# Side-chain swaps in a minibinder against a Bacillaceae CYTH domain-containing protein

The target was a CYTH domain-containing protein from Bacillaceae. The site lay mainly on its strands and nearby loops, where many acidic side chains mixed with lysines and nonpolar residues.

Target sequence: MHTEKEIEFKNLLTKDEFEQMLAHFQVDSDDFYTQTNYYFDTSSNYFKEKKMGFRLRVMANKNELTLKVPEKEHIMNETTYLLTDSEKEEILQNLHFPDIPIINQIKNEGTLTCIGSMQTNRANKTFENGMLFFDHSLYSQTEDFEVEYECDNVENGKKVFVNLLESLQIPIRSADKKIARLINYNHTLKG

Starting 64-residue minibinder: VDTPDERSSRRRILRRAVDQLKDPKQTFTREELLELRERVEENPDAFSPEEFEEMMRTLREHLQ

Folding the sequences together gives this model.
Amino acid sequence: MHTEKEIEFKNLLTKDEFEQMLAHFQVDSDDFYTQTNYYFDTSSNYFKEKKMGFRLRVMANKNELTLKVPEKEHIMNETTYLLTDSEKEEILQNLHFPDIPIINQIKNEGTLTCIGSMQTNRANKTFENGMLFFDHSLYSQTEDFEVEYECDNVENGKKVFVNLLESLQIPIRSADKKIARLINYNHTLKG
Amino acid sequence: VDTPDERSSRRRILRRAVDQLKDPKQTFTREELLELRERVEENPDAFSPEEFEEMMRTLREHLQ
Repeated sequence: MHTEKEIEFKNLLTKDEFEQMLAHFQVDSDDFYTQTNYYFDTSSNYFKEKKMGFRLRVMANKNELTLKVPEKEHIMNETTYLLTDSEKEEILQNLHFPDIPIINQIKNEGTLTCIGSMQTNRANKTFENGMLFFDHSLYSQTEDFEVEYECDNVENGKKVFVNLLESLQIPIRSADKKIARLINYNHTLKG
Repeated sequence: VDTPDERSSRRRILRRAVDQLKDPKQTFTREELLELRERVEENPDAFSPEEFEEMMRTLREHLQ
């Protein structure tokens, strides 16, 4: 278990803008790796109501259970637990979570269930003392493209990120968290 | 002067960047490796002594 601060900026991209960025940073297909995110909430929407995220991220050799808690605009607290394949399967098959503090905190909020999943193909590049993430996400019956910039200073990171977007003639498009986009898209399918 | 949030985020970025060196599919220029080494050296207190030594060893192996 470890807890870290995440300072990041996000921008949704068209497919053409995504490909333009990959070319600019010389990202090729071998730089990408796949991750599957499973998002969980209680029947009372405990995490949604508090603007938190609770997810299991499955990668080729790694399983991460992460609680995201907002602190300030652009700053998240992330607590991550590394899980064995057996612990991951207990969650996916039986909704049996490990004994961690958040599980006790929500015991009266109703049953945790998987509210959605998303597959993301991701590549990373270091940039201006931070890190860029190039995300192609597939969920439900749709896909989207996104660039994220993780940095160590809010004000400078914003300037760097905005200058990058402007230099590539990419308009600023605020992006909700991936879980919020998934939930909103699923809402449109109901209608 | 750094805030605790900034130091925590910098630790996260540097850890991920060094871990990325361990992926044989990833390529790095010598300039990128030297810049990363400098940033890690400037932040020894962000890591345990064991983590710092491991990160510096990883960088040294890639720079040789």

All structures and changes in binding came from computation, with none measured experimentally. Each trial was made from, and compared with, the best design so far. Swapped positions always belong to the binder.

## Trial 1: R to A at position 39

The predicted effect of R to A at position 39, in helix 2, was negative. Arginine had rested against target N129 and hydrogen-bonded to its side chain and backbone. Alanine, short and nonpolar, kept no stable contact.

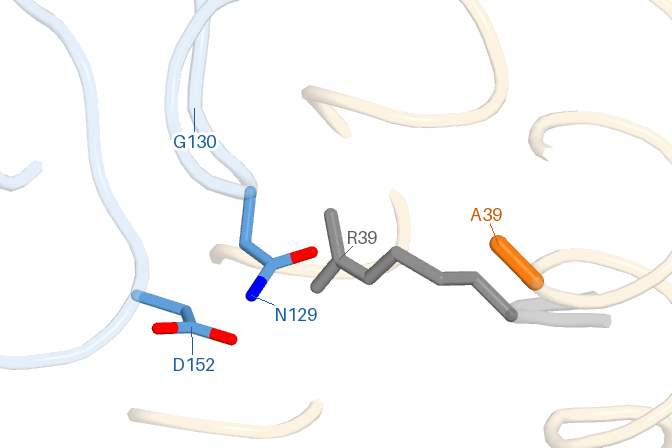
R to A at position 39, with the old side chain gray, the new one orange and target N129, G130 and D152 blue. The close-ups each come from a single predicted structure, whose polar contacts are dashed; the discussion ignores those that don't recur across predictions.

## Trial 2: E to T at position 6

Predicted binding was weaker with E to T at position 6, in helix 1. Threonine still touched target D152 but lost glutamate's packing and hydrogen bond with target N153, probably because it was too short.

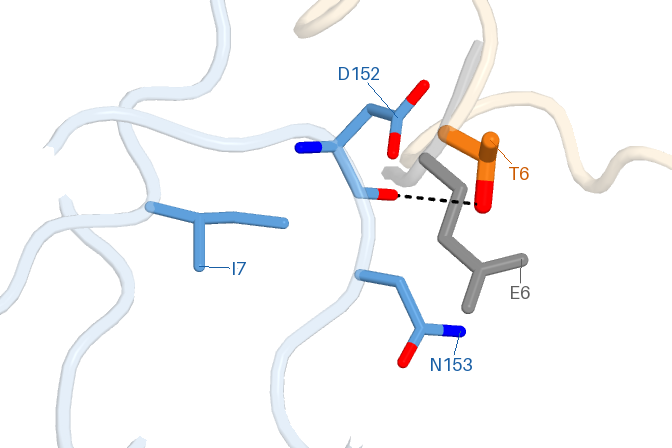
E to T at position 6, with target I7, D152 and N153.

## Trial 3: E to D at position 35

E to D at position 35, in helix 2, was predicted to be neutral and was not kept. Glutamate had only grazed target N129, so the shorter aspartate had little to lose.

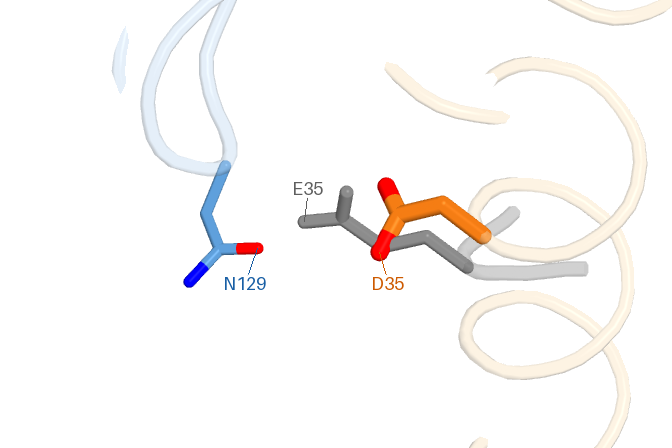
E to D at position 35, with target N129.

## Trial 4: R to K at position 10, Q to K at 20, Q to M at 26, E to W at 35

These four swaps gave a large predicted loss. Previously, binder R10 had formed a salt bridge with target D152, while binder Q20 and Q26 had hydrogen-bonded to the backbones of target N124 and D31, respectively. The variant could not be placed reliably, and this trial alone singled out no swap.

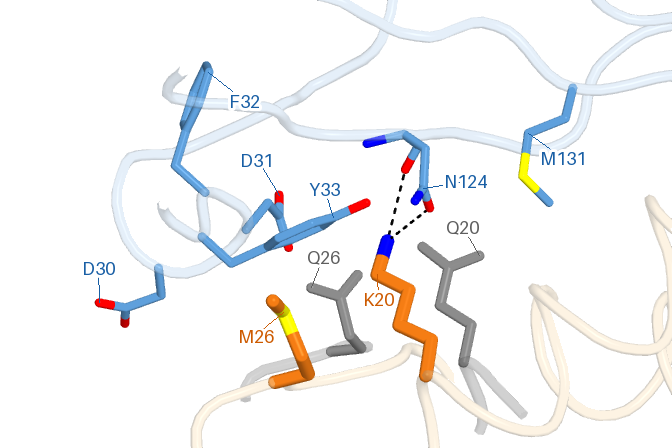
Q to M at position 26 and Q to K at position 20, with target D30, D31, N124 and M131.

## Trial 5: R to K at position 10

Alone, R to K at position 10 made predicted binding much weaker. In helix 1, lysine still touched target D152 but lost the salt bridge, and binder E6 also lost contact with that aspartate. Since the charge was unchanged, arginine's reach and forked tip probably mattered.

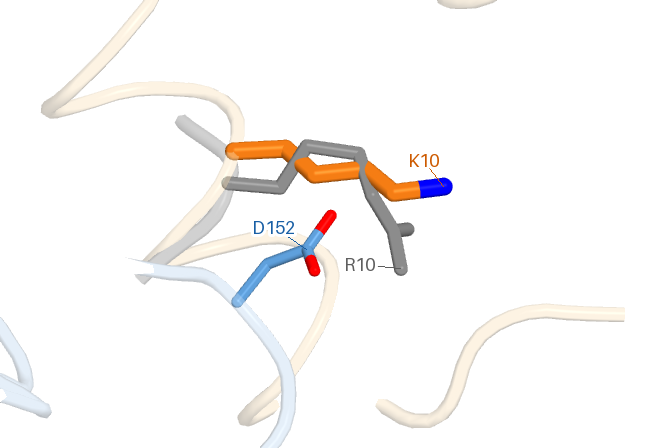
R to K at position 10, with target D152.

## Trial 6: I to P at position 13

I to P at position 13 was predicted to be strongly deleterious. Isoleucine had nestled against target G130, E150, C151 and D152, whereas the variant had no dependable placement. Proline lacks a backbone amide hydrogen and may have distorted helix 1 as well as removing that packing.

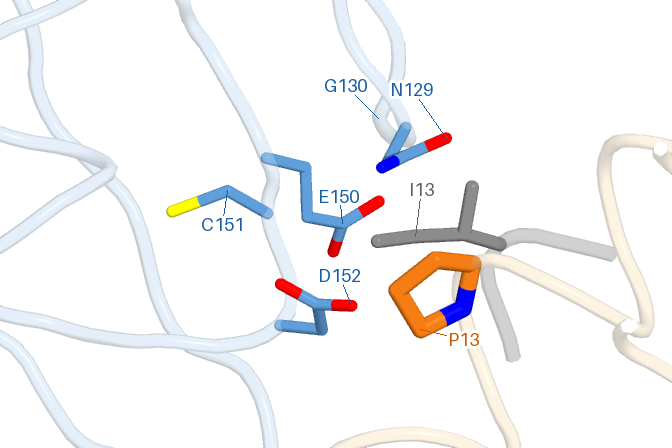
I to P at position 13, with target G130, E150, C151 and D152.

## Trial 7: Q to M at position 20

Q to M at position 20 brought a predicted gain and was carried forward. Glutamine, in helix 1, had hydrogen-bonded to the backbone of target N124. Methionine instead lay against target N124 and M131, suggesting that a flexible nonpolar chain suited this patch better than an amide.

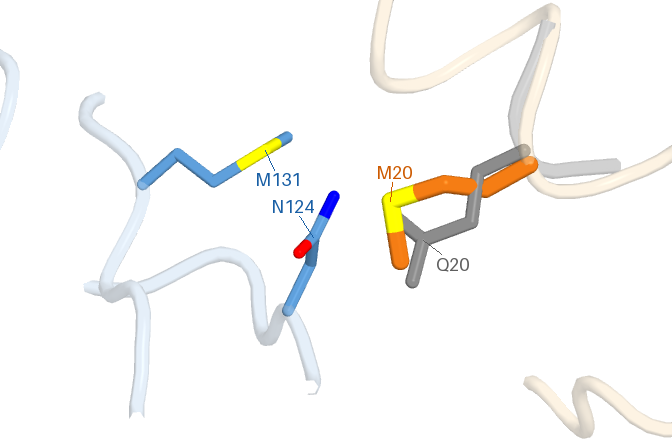
Q to M at position 20, with target N124 and M131.

## Trial 8: R to A at position 11

R to A at position 11 left predicted binding about the same and was not retained. This helix 1 arginine had merely brushed target E4. Alanine made no lasting contact, while binder R15 gained a salt bridge to that glutamate, perhaps offsetting any small cost.

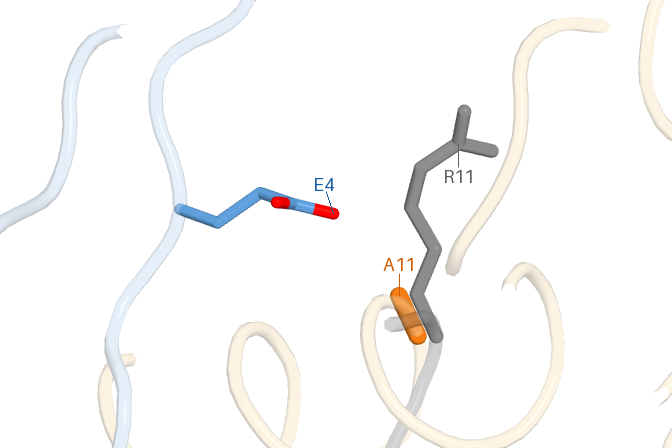
R to A at position 11, with target E4.

## Trial 9: R to N at position 12

A predicted loss followed R to N at position 12. From helix 1, arginine had formed salt bridges with target E4, E6, E78 and E150. Asparagine kept only the packing against target E4, and was presumably too short and too weakly attracted, being uncharged, to engage this acidic cluster.

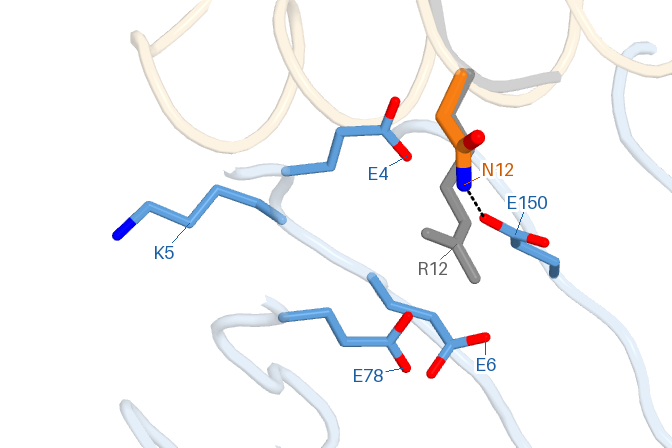
R to N at position 12, with target E4, E6, E78 and E150.

## Trial 10: D to R at position 5

D to R at position 5, in helix 1, had a negative predicted effect. Aspartate had paired with target K5 while sitting near the like-charged target E71. Arginine paired with E71 and added packing on target I7 and I75, but lost the K5 bridge and approached positive target K72. Binder E6 also lost packing, and together these costs may have outweighed the new contacts.

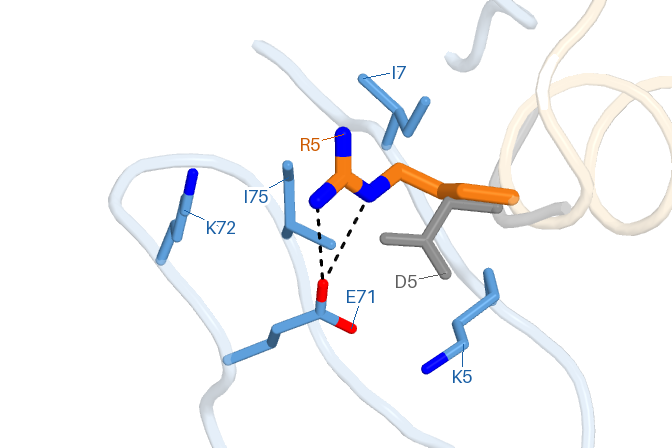
D to R at position 5, with target K5, I7, E71, K72 and I75.

## Trial 11: D to E at position 5, E to M at 6, I to V at 13, F to H at 28

Predicted binding was far weaker with these swaps. Binder E5 bridged to target K72 rather than K5, binder M6 lacked the hydrogen bond to target N153, and the smaller V13 no longer reached target D152. In the binder's loop, H28 lost a faint contact with target T126. Several losses may have accumulated, but none was isolated.

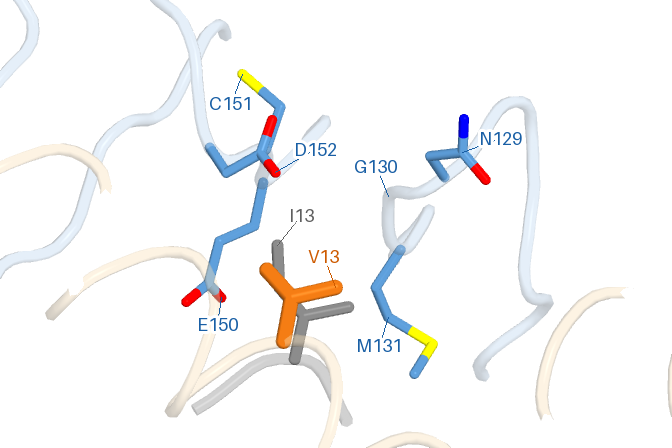
I to V at position 13, with target G130, E150, C151 and D152.

## Trial 12: S to A at position 9

S to A at position 9 was predicted to be beneficial and joined M20 in the best design so far. Serine, in helix 1, had touched target I7 and hydrogen-bonded to the backbone of target C151. Alanine fitted against target I7 and D152. The serine's bond had switched partners in several earlier variants, hinting that its hydroxyl was poorly settled here.

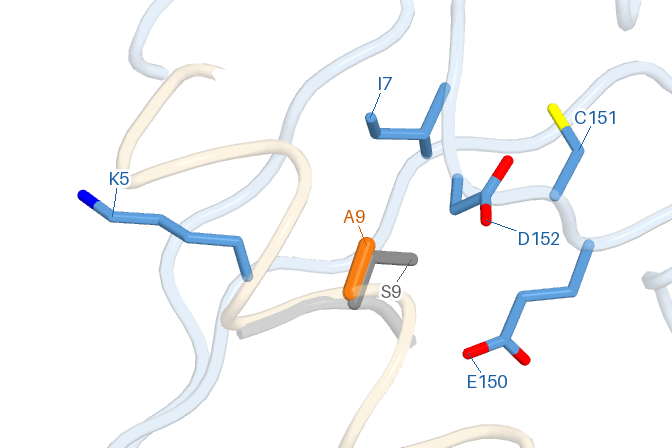
S to A at position 9, with target I7, C151 and D152.

## Trial 13: E to Y at position 6, A to Y at 9, R to I at 16, A to H at 17

The predicted effect of these helix 1 swaps was strongly negative. They removed binder R16's salt bridge to target E150, replaced the glutamate that bonded to target N153, and put rings where two alanines had been. Crowding was plausible, but without a trustworthy model of the complex the cause remained unclear.

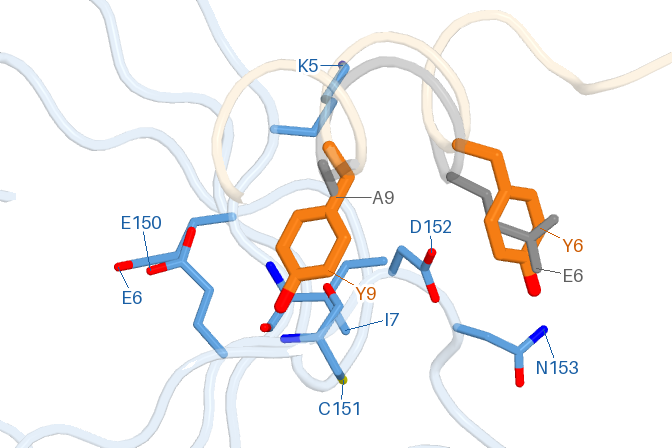
A to Y at position 9 and E to Y at position 6, overlaid on the earlier design's pose, with target I7, D152 and N153.

## Trial 14: E to Y at position 6, A to Q at 9, R to K at 12, M to Q at 20

This combination produced a large predicted loss. It undid both retained swaps and altered the side chains facing target N153 and the acidic cluster. No reliable bound arrangement emerged, so the individual contributions were unknown.

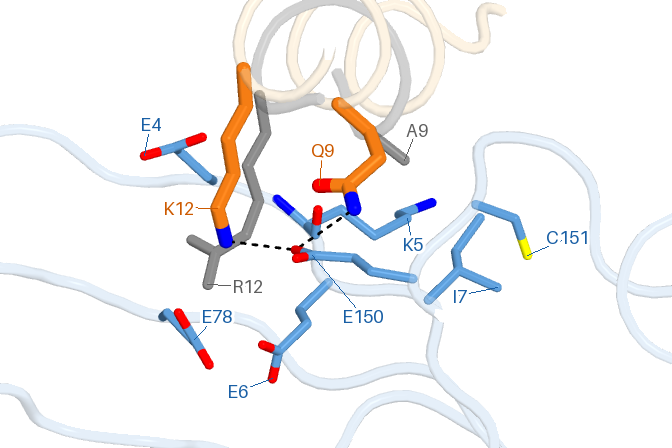
R to K at position 12 and A to Q at position 9, with target E4, E6, I7, E78 and E150.

## Trial 15: R to K at position 16, T to H at 27, F to M at 28, E to L at 41

Predicted binding was stronger with these four swaps, and all were kept. Binder K16 preserved the salt bridge to target E150 and packing on target M131, but lost target F133. In the loop, H27 lightly touched target Q26, D31 and K125, and M28 grazed target T126. L41, in helix 2, made no stable contact. Binder R12 gained packing on target E6, but the contacts did not clearly explain the gain.

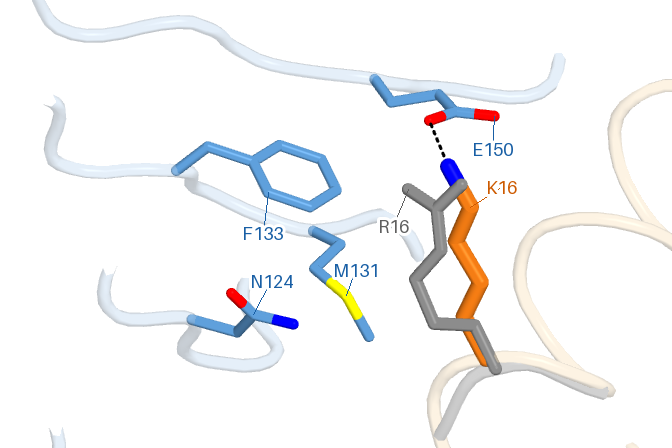
R to K at position 16, with target M131, F133 and E150.

## Trial 16: A to Y at position 9

On its own, A to Y at position 9 was predicted to be deleterious. Tyrosine kept alanine's contacts and added target K5 and E6. However, binder D5 lost its bridge to target K72, and binder E6 lost its packing on target D152 and hydrogen bond to target N153. The ring probably pushed its neighbours away from their partners.

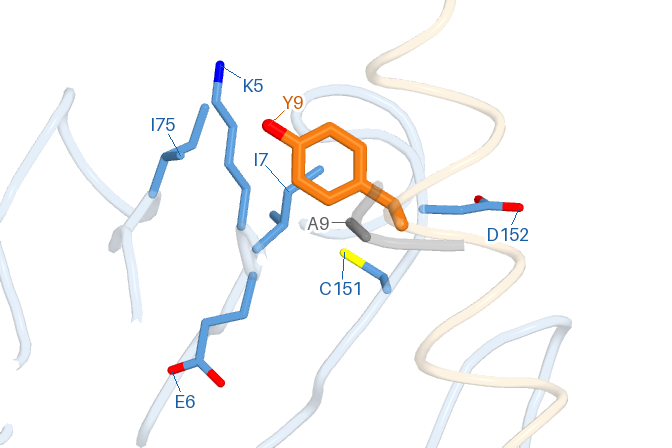
A to Y at position 9, with target K5, E6, I7 and D152.

## Trial 17: S to D at position 8, A to I at 9, R to N at 12, R to D at 39

Together, these swaps made predicted binding much weaker. Binder D8 lost serine's hydrogen bond to the backbone of target K5, although the larger I9 now touched that lysine. Binder N12 hydrogen-bonded to target E4 without arginine's salt bridges, and binder D39 lost the bonds to target N129 and D152. New bridges from binder K16 to target E4 and E6 apparently could not compensate for a more negative binder facing an acidic surface.

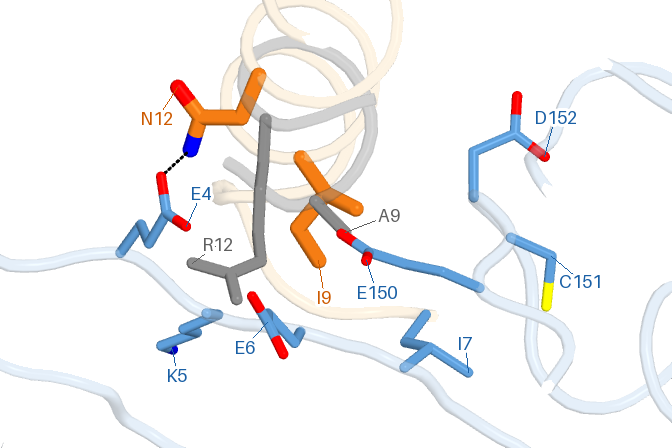
R to N at position 12 and A to I at position 9, with target E4, K5, E6, I7 and E150.

## The final design and what the target favored

The overall best came from trial 15 and carried A9, K16, M20, H27, M28 and L41. Its predicted binding was far stronger than the starting design's, and its interface was modelled with confidence.

Final sequence: VDTPDERSARRRILRKAVDMLKDPKQHMTREELLELRERVLENPDAFSPEEFEEMMRTLREHLQ

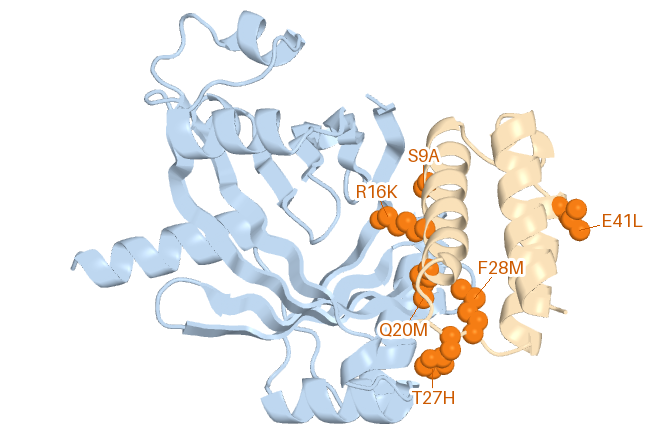
The final complex, with the target pale blue, the binder pale orange and side chains differing from the start as orange spheres.

The predictions favored an interface carried by helix 1, with arginine at position 10 for target D152, arginine at 12 for the glutamate cluster, and a basic residue at 16 near target E150. Between and beyond these charges, they favored nonpolar residues of fitting size: a small alanine at 9, isoleucine at 13 and methionine at 20. Acidic residues at 5 and 6, and arginine at 39 reaching target N129 from helix 2, supported this core, whereas positions 11 and 35 tolerated the single swaps tried.

The predictions argued against proline in the contact helix, a bulky ring at 9, charge reversal at 5, and shortening the arginines at 10, 12 or 39. At position 10, even lysine was a poor substitute.